Side-chain chemistry of a minibinder against an SDR family oxidoreductase

The site on this SDR family oxidoreductase poses a problem of mixed chemistry. It is built largely from loops, where nonpolar and aromatic side chains lie among charged groups and exposed backbone. A binder must cover the greasy surfaces while compensating the polar groups for any water it displaces. Here the binder is a 70-residue miniprotein that meets the site with two helices.

Target sequence: MQSIKGQVALITGASKGIGLATAEKFANEGANLVLVARSKELLNNVTEKLTTYGVNVINVPADLTKPEEVERVFKVLKDYFQRLDILVNNAGRGIFNYIENGSPKEWKEVIDLNLTGLIYCTHLAVKMMIPRRSGHIVNISSVAGRVGIPGWSVYCATKWAVIGFSESIRKELIKYNIRVTVIEPGVVATEWGENMPEEWIKSRGAMKALKAHDIAEAIYYAVTQPEHVSVNELLIRPSEQER

Starting binder sequence: SEARAMMLFQLEALMVIFNETMEYYEEELEIHETADDVDQDAIERVKQAMEQQKEDTKVQAKAIIEIYSQ

Structure prediction before any mutation:
């Protein structure tokens, strides 16, 4: 296992969930961090906590659907650290509409966050990594990147696109010693599961969900492999989930 | 059974998407609640969007259960 101590990691969607858990794991392992999310207040709270781990942590509140804000994130990163070792593209959202409903504006917002913003972050990250001939890009897809779910067609499309995009750039970046990993998590436990219909709760039974920490450990595993080992995709499910 | 396995898979996938979407709304709500100039109409709109999302997800979950329970 290779150490990430002293490396610089940028994590999007870092204020909650998988992004937050990854930031916590990386800080505990000695990585320096750039935390990106929209909420300045949530980011400041995370930054204060993780700074106590003895690593350098900065945050950049930003809306990744706006190209100029993505550019600003990377300007701040360059000015402060002058290097980037790990990019974790975790920001995302869904929108529920059957195809006969919804709006082009809502679809565009989901695409811009889940895909276009991820692509632009990756572009800027790669421009920093190529001269160093070192780097690792981690893209968070989903179980919805492998199956279509009625009412979530645009979300699913973006998560499928992340997988294809990741495979393509992984092949391009081999010559620069830059690795690309896609993480495809199943459900992560949250308080929202208790709001589902009783029929769903009964059908699910006692099956345990993943924790955000379980995903953070998988990301950490991927970025700590020796240079000759590339973790291309990690599909992670609760052990009791058949599919 | 195979039908039950497919149903559970579809329901878990639905929950993944729902959870990520609710996290997005929670962050948006925090942004509005902590802004220098609190926009109470925006807060209410986000809360209403969150409640609509919960209801839509319940409807979708019931539809999945019905399809695979026959």
């Amino acid at each position: 296992m290779q150490s990430i101590k002293g490396q610089v990691a940028l994590i999007t969607g870092a204020s909650k969930g998988i992004g937050l858990a990854t930031a916590e794991k990386f800080a505990n392992e000695g990585a320096n961090l750039v935390l990106v999310a929209r909420s300045k207040e949530l980011l400041n709270n995370v930054t204060e906590k993780l700074t106590t781990y003895g690593v350098n942590v900065i945050n950049v509140p930003a809306d990744l659907t706006k190209p100029e804000e993505v550019e600003r994130v990377f300007k701040v990163l360059k000015d402060y650290f002058q290097r980037l070792d790990i990019l974790v593209n975790n920001a995302g959202r869904g929108i529920f509409n059957y195809i006969e409903n919804g709006s082009p504006k809502e679809w565009k917002e989901v695409i811009d966050l889940n895909l276009t913003g991820l692509i632009y972050c990756t572009h800027l990250a790669v421009k920093m990594m190529i001269p160093r001939r070192s780097g690792h890009i981690v893209n968070i897809s989903s179980v919805a990147g492998r199956v279509g779910i009625p009412g979530w067609s645009v979300y699913c499309a973006t998560k499928w696109a992340v997988i294809g995009f990741s495979e393509s750039i992984r092949k391009e970046l081999i010559k620069y010693n830059i690795r690309v990993t896609v993480i495809e998590p199943g459900v992560v436990a949250t308080e929202w599961g208790e709001n589902m219909p009783e029929e769903w709760i009964k059908s699910r039974g006692a099956m345990k969900a993943l924790k955000a920490h379980d995903i953070a450990e998988a990301i950490y595993y991927a970025v700590t492999q020796p240079e000759h080992v590339s973790v291309n995709e990690l599909l992670i499910r609760p052990s009791e989930q058949e599919r | 059974s195979e039908a039950r396995a497919m149903m559970l898979f579809q329901l878990e996938a639905l929950m993944v998407i729902f959870n990520e979407t609710m996290e997005y709304y929670e962050e948006e709500l925090e942004i509005h609640e902590t802004a220098d100039d609190v926009d109470q109409d925006a807060i209410e709109r986000v809360k209403q969007a969150m409640e609509q999302q919960k209801e839509d997800t319940k409807v979708q979950a019931k539809a999945i259960i019905e399809i695979y329970s026959q």

Every structure described here, and every gain, loss or neutral effect, is a computational estimate rather than a measurement. Substitutions are always in the binder, and each trial is made on, and compared with, the best design so far.

Trial 1, Ile31Val, is computed to be neutral. In the binder's first helix, either side chain rests against target Arg38 and Ser39, so the extra carbon of isoleucine appears to add little. Neutral substitutions are not carried forward, and Ile31 stays.

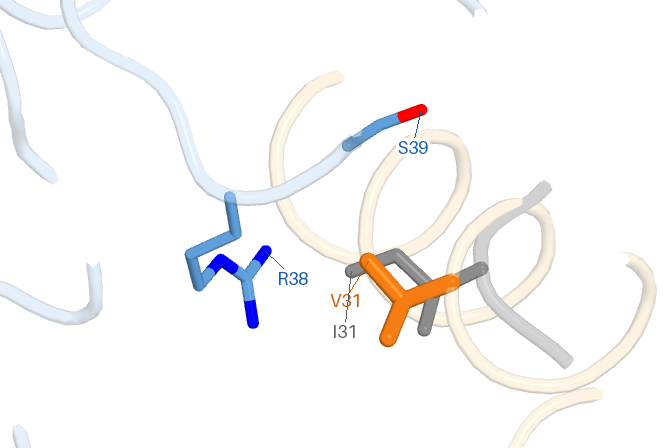
Ile31Val beside target Arg38 and Ser39, with the old side chain gray, the new one orange and target residues blue. Only one of the repeated predictions is pictured each time, with dashes for its possible hydrogen bonds; the discussion ignores those that don't recur across predictions.

In trial 2, Leu8Glu leaves the design about as likely to bind, by the model. Leucine, early in the first helix, lies against target Ser203, whereas glutamate only grazes target Trp200. Binder Glu12 also loses contact with target Met207. Neither lost contact seems to carry much weight.

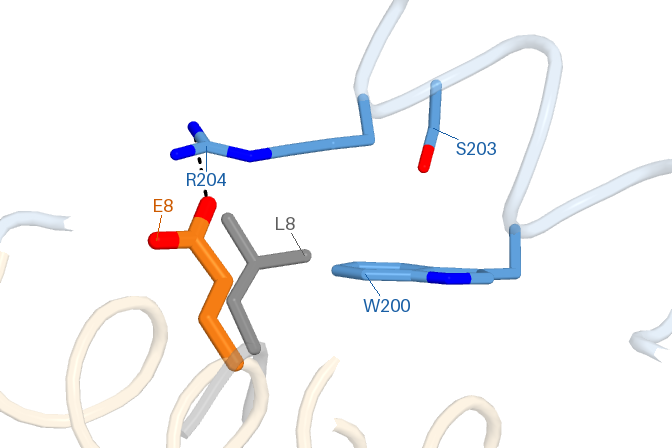
Leu8Glu with target Trp200, Ser203 and Arg204.

Trial 3, Glu20Tyr + Tyr24Asp, is computed to be strongly unfavorable. In the middle of the first helix, Glu20 forms a salt bridge with target Lys159 and a hydrogen bond with target Tyr155; tyrosine trades both for a hydrogen bond to target Asn90. Tyr24 lies against target Arg38, Arg93 and Leu113, while aspartate forms salt bridges with the arginines but packs only against Arg93. The new charge pairs apparently cannot repay the losses, although the trial does not separate the two substitutions.

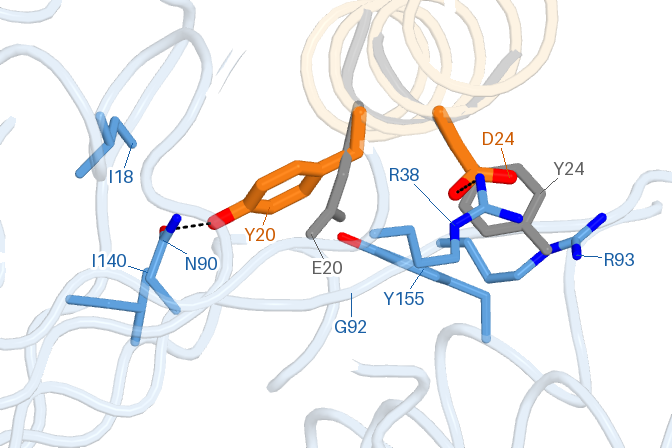
Glu20Tyr + Tyr24Asp among target residues including Arg38, Asn90, Arg93 and Tyr155.

Trial 4 combines Glu12Ser + Ile65Tyr, with no clear computed effect. Serine gives up the salt bridge from Glu12 to target Arg204, but hydrogen bonds to target Gln241 and touches Val187 and Trp200. In the second helix, Tyr65 loses the contact isoleucine makes with target Trp200 and hydrogen bonds to target Lys202. Both positions may be tolerant, or their effects may cancel.

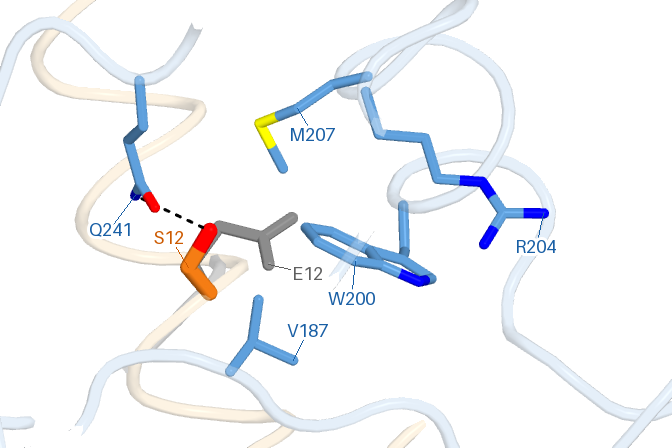
Glu12Ser with target Val187, Trp200, Arg204, Met207 and Gln241.

With Ala13Leu in trial 5, the design is less likely to bind, by the model. This first-helix alanine sits against target Val143 and Ile149, and leucine reaches target Ala144 and Val147 as well. However, binder Ile17 loses contact with target Ile149, and binder Glu20 with target Gly92. The larger side chain probably crowds a snug spot, gaining contacts at its neighbors' expense.

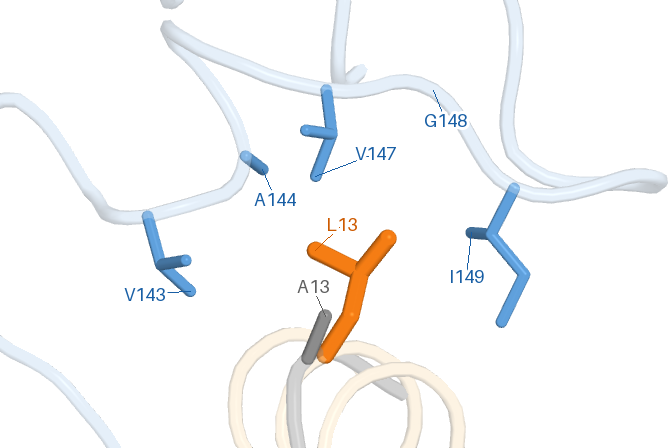
Ala13Leu with target Val143, Ala144, Val147 and Ile149.

Gln60Leu, in trial 6, makes the design far less likely to bind, by the model. From the second helix, glutamine touches target Phe96 and hydrogen bonds to the backbone of target Pro150. A leucine side chain cannot make that bond, and it finds no lasting contact. Binder Glu2 and Arg4 also lose their polar links to target Arg243 and Ser203, suggesting a disturbance that spreads to the other helix.

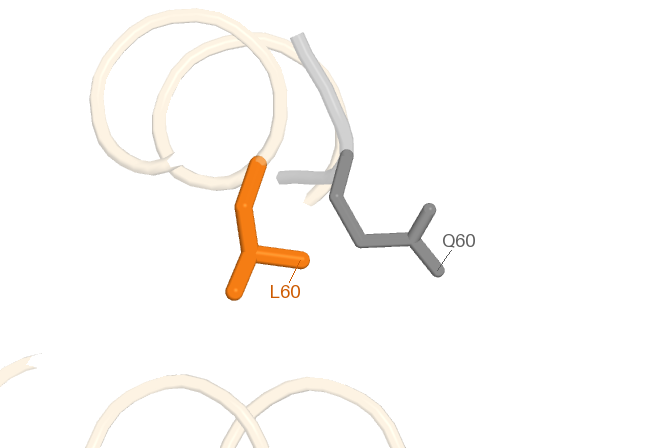
Gln60Leu, with the old binder laid onto the new pose.

Trial 7, Gln10Glu, is computed to be favorable. In the first helix, glutamine only brushes the target loop from Val147 to Pro150, whereas glutamate settles against Ile149. Elsewhere, binder Glu2 no longer sits near the like charge of target Glu242, though binder Thr21 loses its packing against target Gly94. Better seating and less repulsion may help, but no salt bridge explains a preference for the acid. This variant becomes the best design so far.

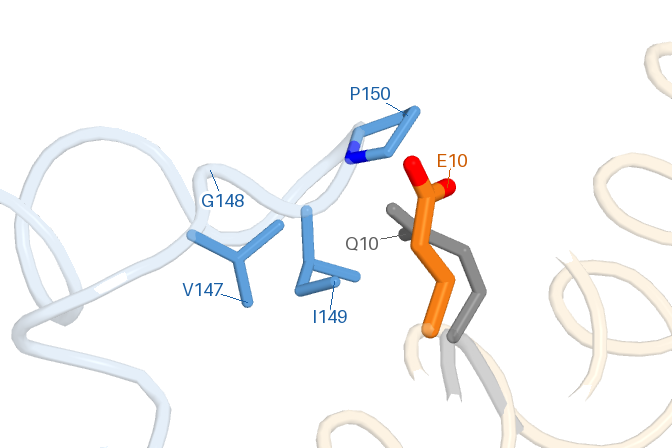
Gln10Glu beside target Val147, Gly148, Ile149 and Pro150.

In trial 8, Gln60Phe is computed to be very unfavorable. The ring lies against target Phe96, Tyr98 and Pro150, seemingly good company for it, but the hydrogen bond that glutamine makes to target Trp152 in this design disappears. Binder Glu10 and Ile17 both lose contact with target Ile149. Together with the leucine result, this suggests that position 60 needs a hydrogen-bonding group more than nonpolar surface.

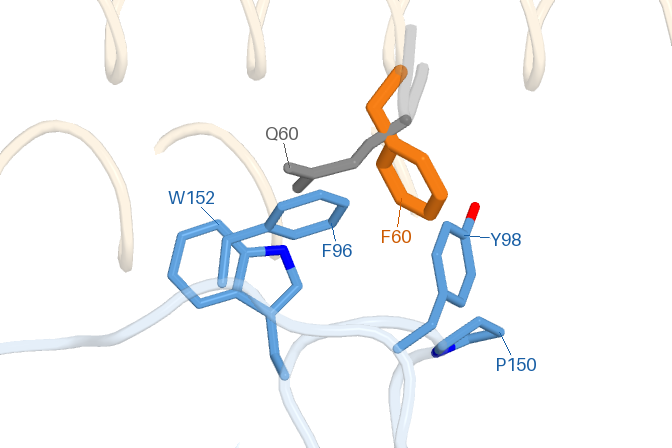
Gln60Phe with target Phe96, Tyr98, Pro150 and Trp152.

Trial 9 makes Glu10Leu, and by the model the design is less likely to bind. Leucine loses the contact with target Ile149 and only skims Val147, while binder Tyr24 loses a hydrogen bond to target Arg93. Nonpolar neighbors do not guarantee that a nonpolar side chain will fit, and this one appears poorly seated. Glu10 stays.

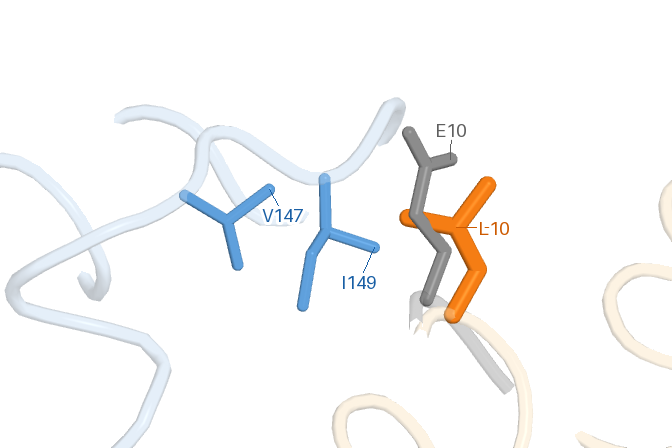
Glu10Leu with target Val147 and Ile149.

Met6Gln + Glu30Val, in trial 10, gives a design that is more likely to bind, by the model. Near the start of the first helix, methionine hardly reaches target Arg243, while glutamine lies against it and forms a hydrogen bond. Far along that helix, valine keeps the contact with target Leu42 and removes a negative charge near target Glu41; binder Glu27 now touches Leu42 too. Either substitution could account for the gain, and both are carried forward.

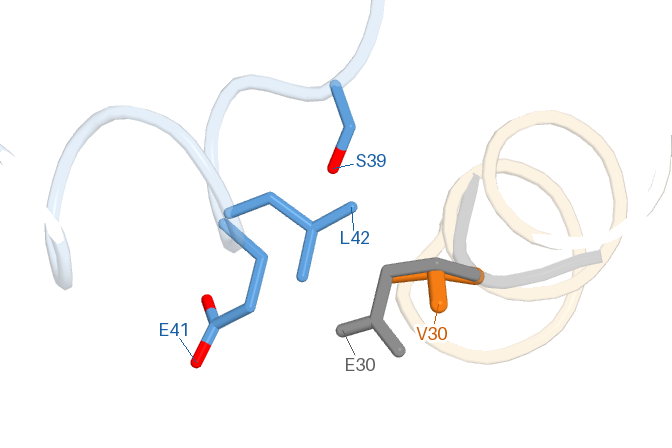
Glu30Val with target Ser39, Glu41 and Leu42.

Trial 11, Tyr24Gln, is computed to be unfavorable. Glutamine still hydrogen bonds to target Arg38 and adds a bond to the backbone of target Gly92. It loses the ring's packing against target Arg38 and Leu113, along with the hydrogen bond to Arg93. Polar contacts seem a poor replacement for a broad aromatic face, which suits the flat ends and long stems of arginines.

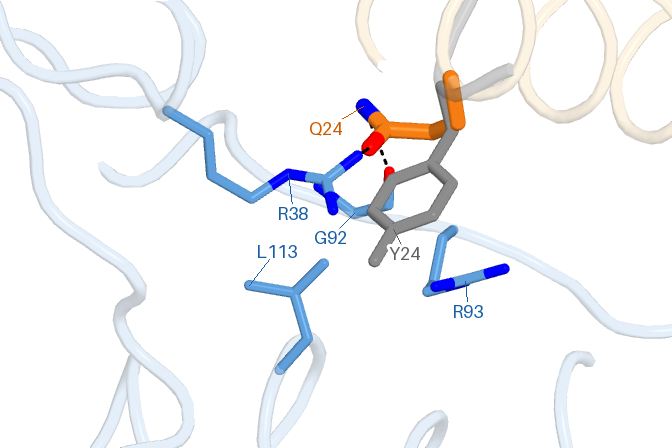
Tyr24Gln with target Arg38, Gly92, Arg93 and Leu113.

In trial 12, Tyr24Trp makes no clear difference, by the model. Tryptophan stays against target Arg38 and Arg93, though it lacks tyrosine's side-chain hydrogen bonds and its contact with target Leu113. Binder Glu28 gains a salt bridge to Arg38, which may compensate. Set beside glutamine, the result points to aromatic packing on the arginines as the useful feature. Tyr24 is retained.

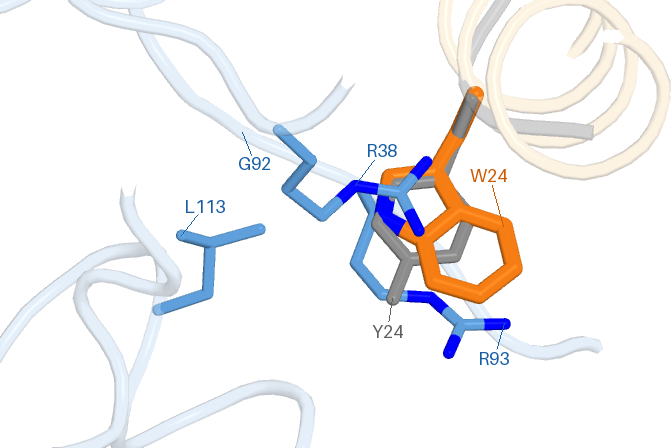
Tyr24Trp with target Arg38, Gly92, Arg93 and Leu113.

Phe9Trp, in trial 13, is computed to be neutral. Both rings reach from the first helix to target Val143, Val147 and Arg243, and tryptophan also meets target Arg146. There is room for the larger ring, but phenylalanine probably covers the useful surface already.

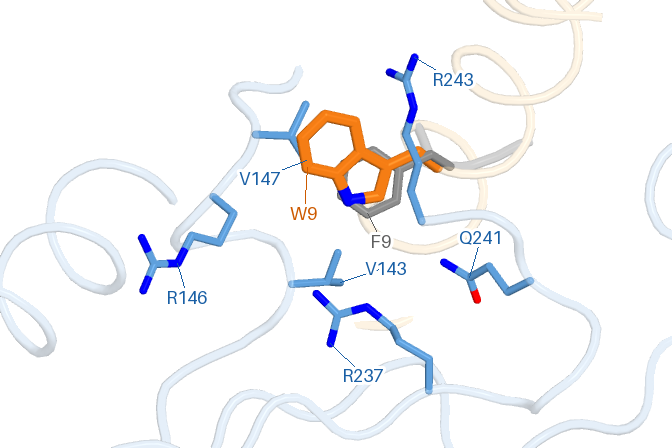
Phe9Trp among target residues including Val143, Arg146, Val147 and Arg243.

Trial 14, Glu2Asp + Phe18Asp, leaves the design less likely to bind, by the model. At the start of the first helix, Asp2 preserves the salt bridge to target Arg243. Midway along, Asp18 still touches target Trp192 and adds a hydrogen bond to it, but binder Met22 loses contact with that ring. Placing a charge against an aromatic surface is the more plausible cause, since charges are costly to strip of water, but neither substitution is tested alone.

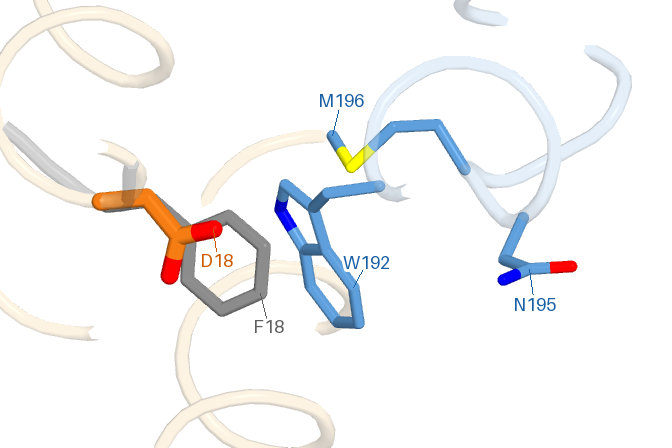
Phe18Asp with target Trp192, Asn195 and Met196.

The computed effect of Phe18Leu in trial 15 is neutral. Leucine keeps the contact with target Trp192, although binder Asn19 and Gln60 lose hydrogen bonds to the target backbone. Nonpolar contact seems sufficient at position 18, with or without a ring. Phe18 remains.

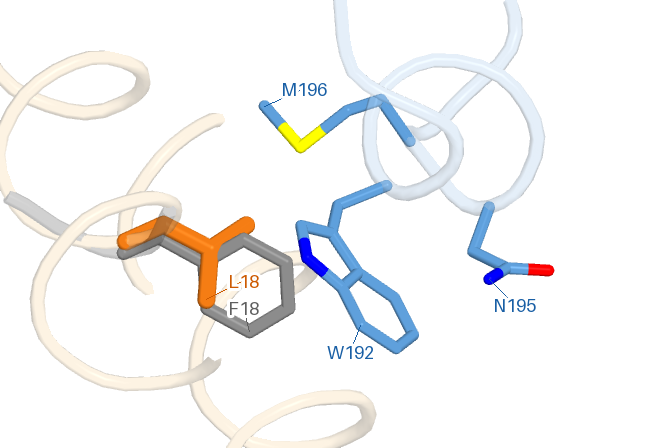
Phe18Leu with target Trp192, Asn195 and Met196.

In trial 16, Gln60Ser is computed to be favorable. Serine gives up contact with target Phe96 but keeps the hydrogen bonds to the target's Pro150 backbone and Trp152. Binder Leu14 now meets target Ile149, and binder Thr21 touches target Gly94 and bonds to its backbone. Making the same bonds with a shorter side chain may let the binder sit closer, which fits the losses with leucine and phenylalanine, as they make neither bond. Ser60 joins the best design so far.

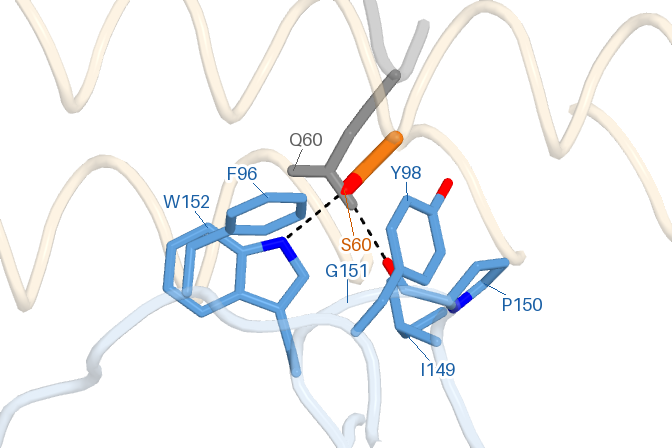
Gln60Ser among target residues including Phe96, Pro150 and Trp152.

After Met22Val in trial 17, the design is about as likely to bind, by the model. Both side chains touch target Trp192 from the first helix, and no other contact changes. The length of methionine appears unnecessary, but valine offers no gain and is not kept.

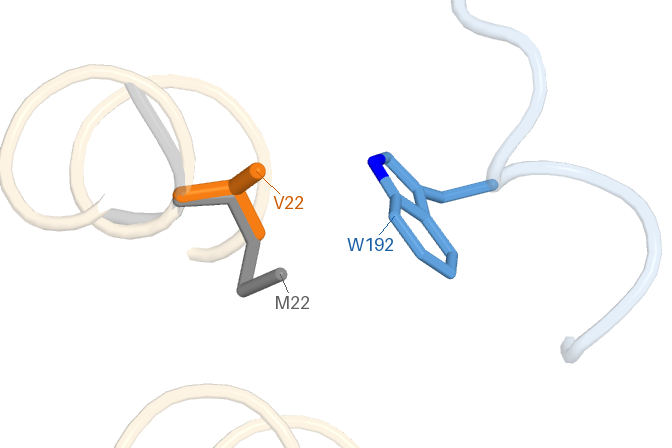
Met22Val beside target Trp192.

Trial 18, Leu8Phe, is computed to have little effect. In this design leucine makes only glancing contact with target Ser203 and Arg204, and phenylalanine rests against both. Since glutamate is also neutral here, position 8 seems to contribute little, whether charged, aliphatic or aromatic.

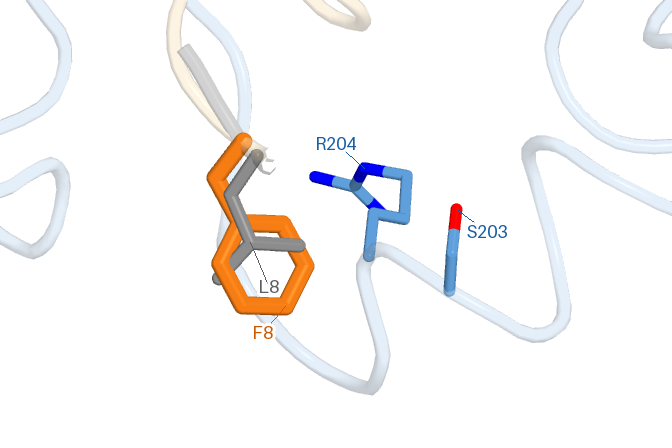
Leu8Phe with target Ser203 and Arg204.

The best design overall comes from trial 16 and carries Met6Gln + Gln10Glu + Glu30Val + Gln60Ser. By the model it is far more likely to bind than the starting design, and its interface is predicted with confidence.

Final binder sequence: SEARAQMLFELEALMVIFNETMEYYEEELVIHETADDVDQDAIERVKQAMEQQKEDTKVSAKAIIEIYSQ

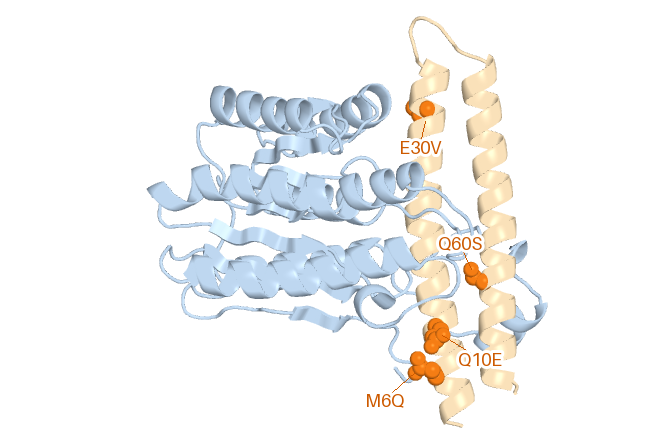
The whole final complex, with the target pale blue, the binder pale orange and the side chains that differ from the start as orange spheres.

Against this target, the predictions favor a long helix with a nonpolar stretch followed by a more polar one. Binder Phe9, Ala13, Val16 and Ile17 cover the target surface around Val143 and Ile149, with small alanine preferred to leucine at 13. Nonpolar side chains at binder positions 18 and 22 meet target Trp192. Binder Glu20 pairs with target Tyr155 and Lys159, though it is never changed alone, and an aromatic ring at 24 lies against target Arg38 and Arg93. Glutamate is favored at 10, as is the combination of glutamine at 6 and valine at 30. On the second helix, position 60 does best with a small polar side chain that bonds to target Pro150 and Trp152.

Binder positions 8, 9, 22 and 31 tolerate the substitutions tried. The predictions argue against added bulk at 13, leucine at 10, loss of the ring at 24, probably a charge at 18 or loss of the acid at 20, and most clearly a large nonpolar side chain at 60.